The target was RNA 2',3'-cyclic phosphodiesterase from Candidatus Pacearchaeota, possibly a single domain of it.

Target sequence: MRCFAALDLPREVMNHIHDIQNQIKKQNLFTGKFTDIETLHLTLKFLGEISEEKVGEVKKRLREIKFSPFGVGLGRVGAFPSNYKGYVRVIWVELIGAYNLQKQIDGALKDIFPPEFRFMGHITLARVKSVGDKKALIEYLKHIKPKELRFNVDKFFLKKSTLHPEGPVYEDLESYGLEE

Starting design, a minibinder: EEIIDLTEENVIEIAEKNLGDEDVEFLKDKKNVKYYLKEIKELLKEYGKKPTKMEVKMALVTLMQ

All structures and changes in binding reported here were predicted, not measured.

The first trial changed V to A at position 61, and predicted binding improved relative to the starting design. Both residues rested against target F46 from the binder's fourth helix. The smaller alanine may have let the binder settle differently: its L19 reached F46 and its E16 and L19 backbones hydrogen-bonded to target R2, although hydrogen bonds to target N83 and Y84 disappeared. This variant became the incumbent.

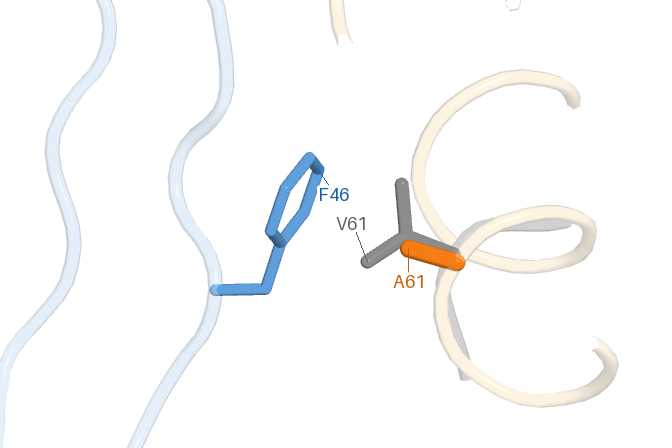
V to A at position 61 beside target F46, with the old side chain gray, the new one orange and target residues blue. Throughout, dashed lines are the polar contacts of just the one model drawn; the text follows the consensus of the predictions, so the two can differ.

The next trial, M to R at position 58, was predicted to be strongly affinity-lowering. The methionine had lain against target F46, F113 and P114, whereas the arginine variant could not be placed reliably on the target. A charged group was probably ill suited to this hydrophobic patch, and the edit was dropped.

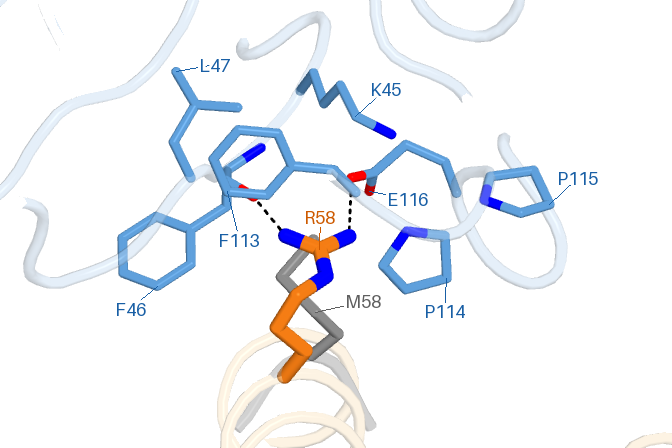
M to R at position 58, with target residues including F46, F113 and P114.

When M to K at position 54 was set against the incumbent, its modelled binding was far inferior. The methionine had contacted target F113. The lysine instead met target P114 and hydrogen-bonded to the I112 backbone, but lay close to the target's own K54. Charge repulsion and the lost contact with F113 plausibly outweighed the new bond, and methionine stayed.

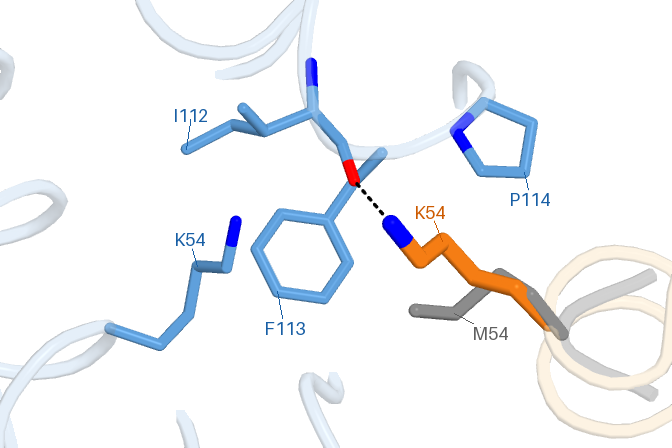
M to K at position 54, with target K54, I112, F113 and P114.

The edit E to F at position 16 was flagged as a large predicted loss of affinity and was discarded. This first-helix glutamate had bonded to target R2 through its backbone, and the variant yielded no dependable model of the complex. Phenylalanine could in principle make the same bond, so the contacts did not explain the result.

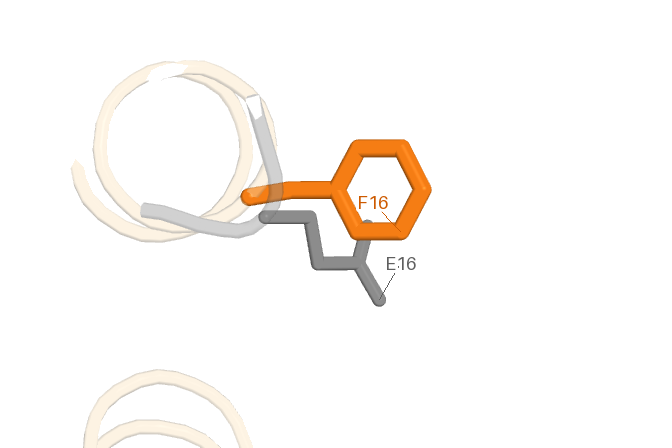
E to F at position 16, with no target residue close enough to be drawn.

With K to F at position 57, computed affinity seemed far lower than the incumbent's. The ring kept the lysine's contacts with target F46 and G48, but could not donate its hydrogen bond to the backbone of target L47. Backbone bonds to target R2 and R89 were also lost elsewhere. Nonpolar contact alone was apparently insufficient here, and lysine was retained.

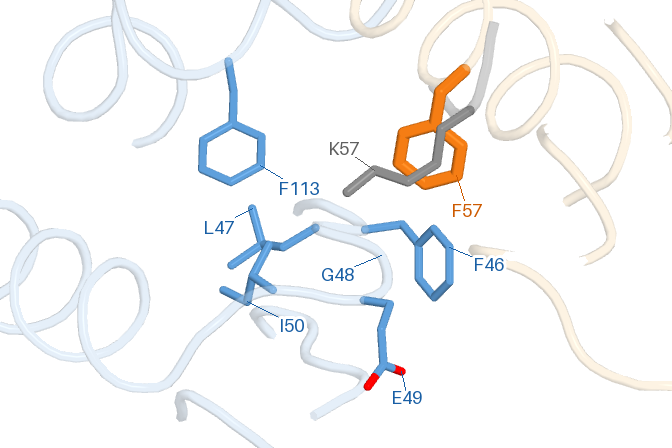
K to F at position 57, with target residues including F46, L47 and G48.

Predicted affinity decreased sharply with M to F at position 54. The methionine's contact with target F113 gave way to a complex that could not be modelled with confidence. Together with the lysine result, this suggested a need for a side chain both uncharged and flexible, which a rigid ring did not meet. The incumbent stood.

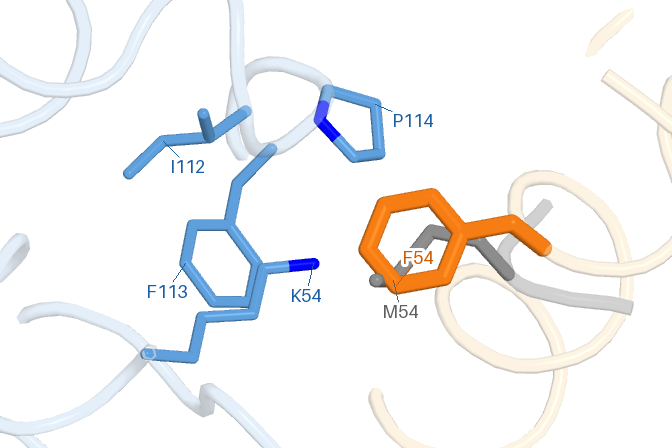
M to F at position 54, with target K54, I112, F113 and P114.

For E to K at position 22, predicted binding weakened greatly relative to the incumbent. The glutamate, in the second helix, had formed a salt bridge with target K33 and a backbone hydrogen bond to target R89, while the lysine held no lasting contact. A positive charge was probably unwelcome among these basic residues. The edit was not kept.

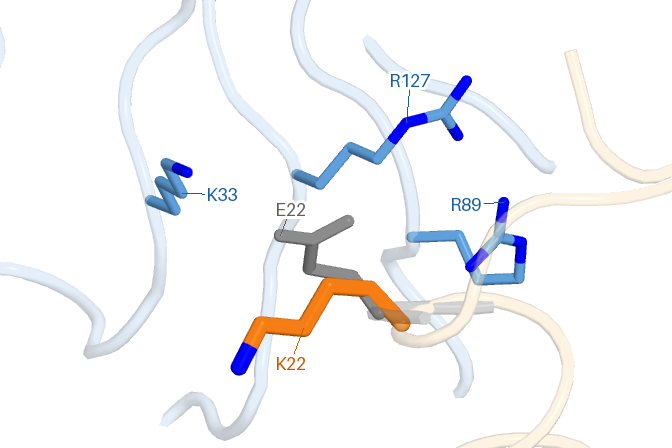
E to K at position 22, with target K33, R89 and R127.

The variant with Q to L at position 65 was computed to be roughly affinity-preserving. The terminal glutamine had only grazed the target, whereas leucine lay against target F46 and made a backbone hydrogen bond to target H122. Backbone bonds from binder E16, K17 and E22 were lost, perhaps cancelling the gain, and the incumbent was unchanged.

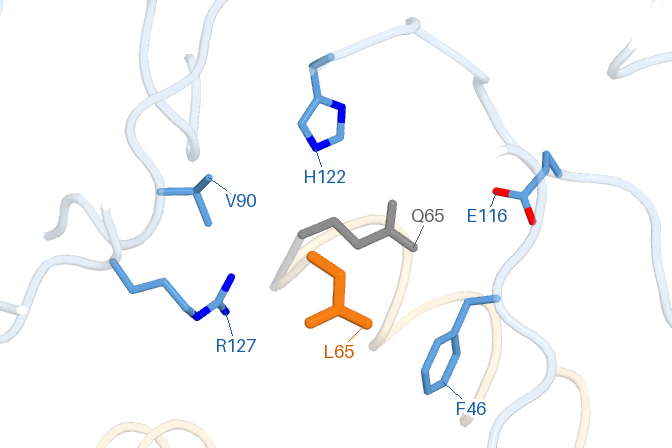
Q to L at position 65, with target residues including F46 and H122.

Against the incumbent, N to Q at position 18 gave far inferior predicted binding. The asparagine had hydrogen-bonded to the backbone of target E49, and no trustworthy placement emerged for the glutamine variant. Both carry an amide, so the extra methylene may have put that group out of register with its partner. Asparagine remained.

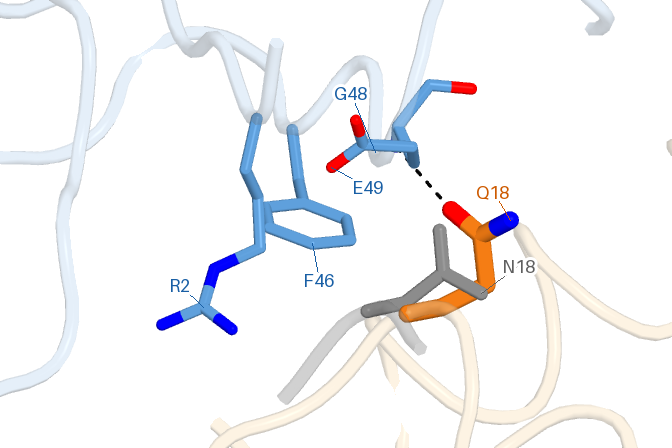
N to Q at position 18, with target R2, F46, G48 and E49.

The edit F to Y at position 26 was flagged as a predicted gain in affinity. The phenylalanine had sat against target Y87 and R89, and the tyrosine sat against R89 and K129. A ring bearing a hydroxyl may better suit these long, charged side chains, although no new hydrogen bond appeared. This variant, which also carried A61, became the incumbent.

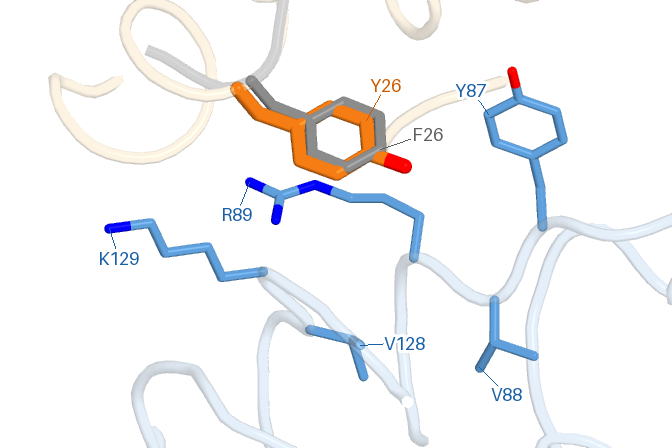
F to Y at position 26, with target residues including Y87, R89 and K129.

After D to L at position 23, modelled affinity appeared much lower. The aspartate had formed salt bridges with target R89 and R127, and the leucine variant had no well-defined bound arrangement. Leaving those arginines facing a hydrocarbon probably removed an important electrostatic anchor, and the edit was rejected.

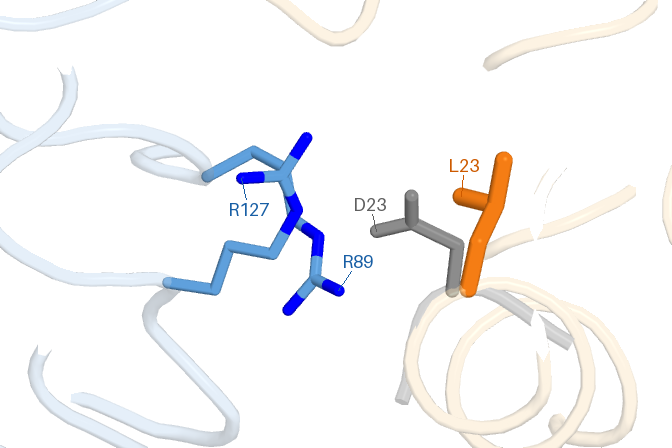
D to L at position 23, laid onto the earlier design's pose, with target R89 and R127.

Predicted affinity increased with E to L at position 55. The glutamate had merely brushed target F117, while leucine fitted against target P114, plausibly extending the fourth helix's hydrophobic face. Elsewhere, binder E46 gained a salt bridge with target R118, and binder Y47 and T62 bonded to the backbones of target R118 and F117, respectively. The new incumbent carried L55 along with Y26 and A61.

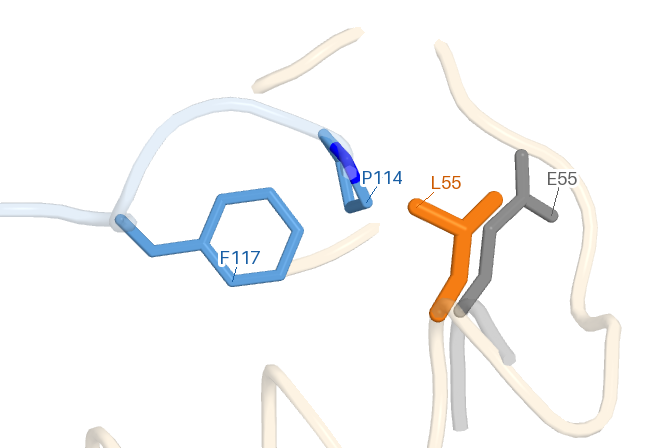
E to L at position 55, with target P114 and F117.

For K to N at position 57, computed binding was greatly weakened. The lysine had lain along target F46 and bonded to the target L47 backbone, but asparagine scarcely reached F46 and G48. Binder E16 and L19 also lost their bonds to target R2. With the phenylalanine result, this implied that the position needed both length and a hydrogen-bond donor, and lysine was kept.

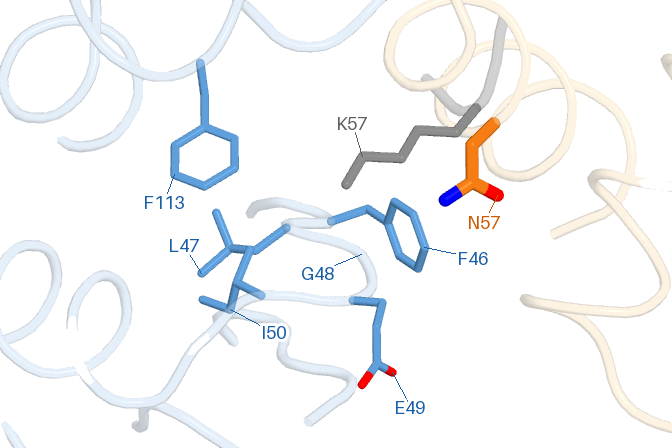
K to N at position 57, with target residues including F46, L47 and G48.

The edit E to A at position 22 was predicted to leave affinity about the same. In this incumbent the glutamate's only contact was a backbone bond to target R89, a residue that alanine just skimmed. The earlier lysine penalty thus probably reflected the added positive charge more than the missing acid. The edit was not carried forward.

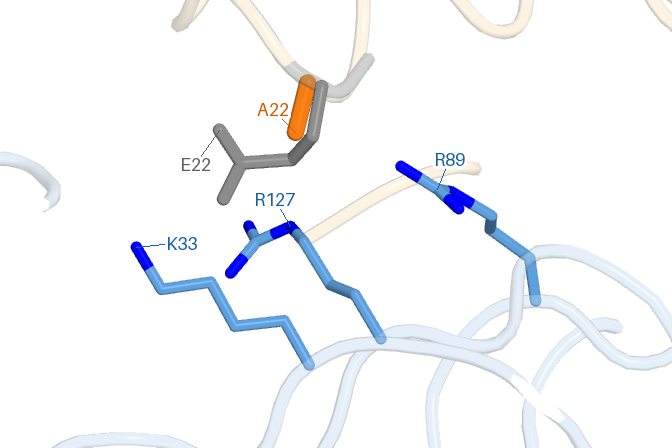
E to A at position 22, with target K33, R89 and R127.

The variant with E to S at position 25 was nearly indistinguishable from the incumbent in predicted binding. Neither residue engaged the target consistently, which probably explained the tolerance. Nearby, binder E22 exchanged its backbone bond to target R89 for a salt bridge. The incumbent was retained.

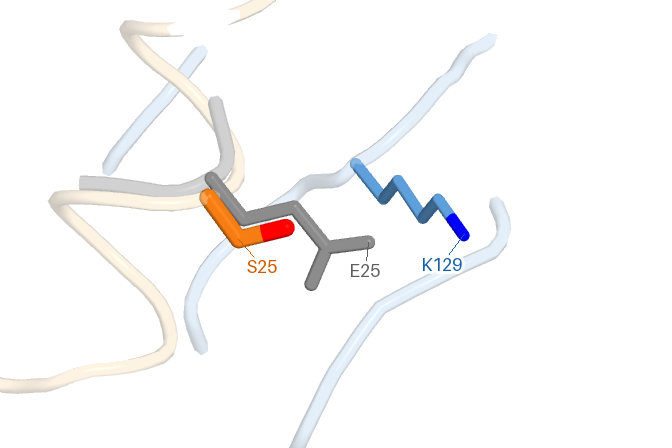
E to S at position 25, with target K129.

The edit A to P at position 59 was flagged as a large computed loss of affinity. The alanine had nestled against target F117, but proline made no stable contact, and binder E16, K17 and L19 lost their backbone bonds to target R2. Proline lacks the amide hydrogen that a helix requires and may have distorted the fourth helix. Alanine stayed.

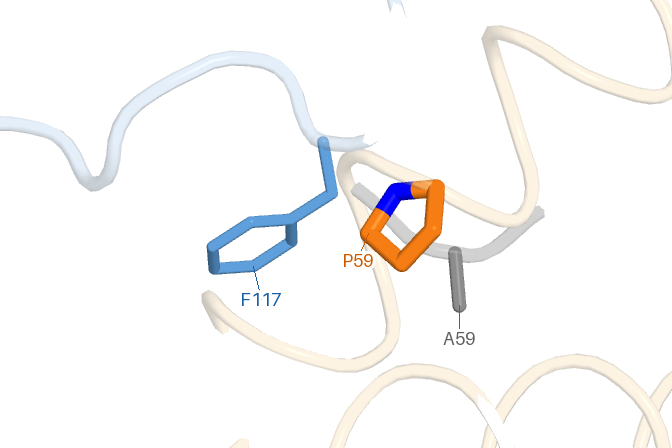
A to P at position 59, with target F117.

With M to Y at position 64, predicted affinity seemed lower than the incumbent's. The methionine had made only glancing contact with target R89, V90 and R127. Tyrosine leaned on R89 and formed a backbone bond to R127, but binder T62 and Q65 lost their hydrogen bonds to target F117 and R127, respectively. The ring may have displaced its neighbors, and it was not adopted.

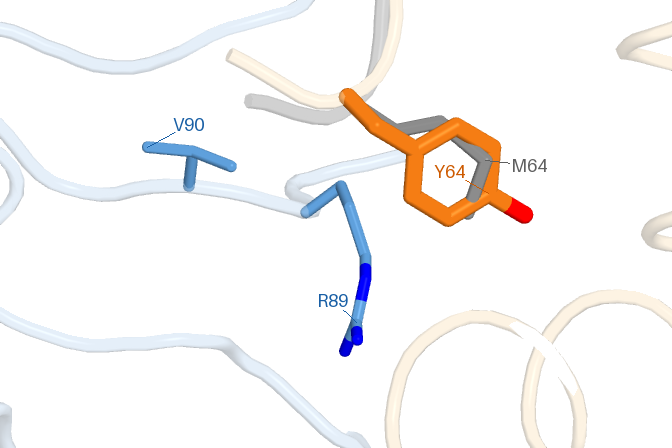
M to Y at position 64, with target R89 and V90.

The best design therefore combined V to A at position 61, F to Y at position 26 and E to L at position 55. Its interface was modelled with confidence, and it was predicted to bind far better than the starting design.

Final sequence: EEIIDLTEENVIEIAEKNLGDEDVEYLKDKKNVKYYLKEIKELLKEYGKKPTKMLVKMALATLMQ

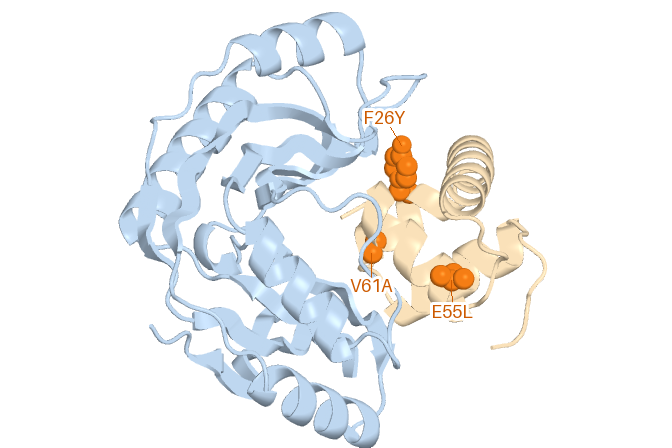
The final complex, with the target pale blue, the binder pale orange and the side chains that differ from the start as orange spheres.

The predictions favored a binder that covered target F46, F113, P114 and F117 with a nonpolar fourth-helix face: methionines at 54 and 58, leucine at 55, and alanines at 59 and 61. Binder L43, L44 and Y47 also covered F117, but were not varied. Around this patch, the predictions favored a long donor at 57 and a short amide at 18 for the backbones of target L47 and E49, an acid at 23 for target R89 and R127, and tyrosine at 26 against target R89 and K129. They disfavored positive charge at binder positions 22, 54 and 58, the aromatic rings tried at 16, 54, 57 and 64, and proline at 59. Alanine at 22, serine at 25 and leucine at 65 were tolerated without predicted benefit.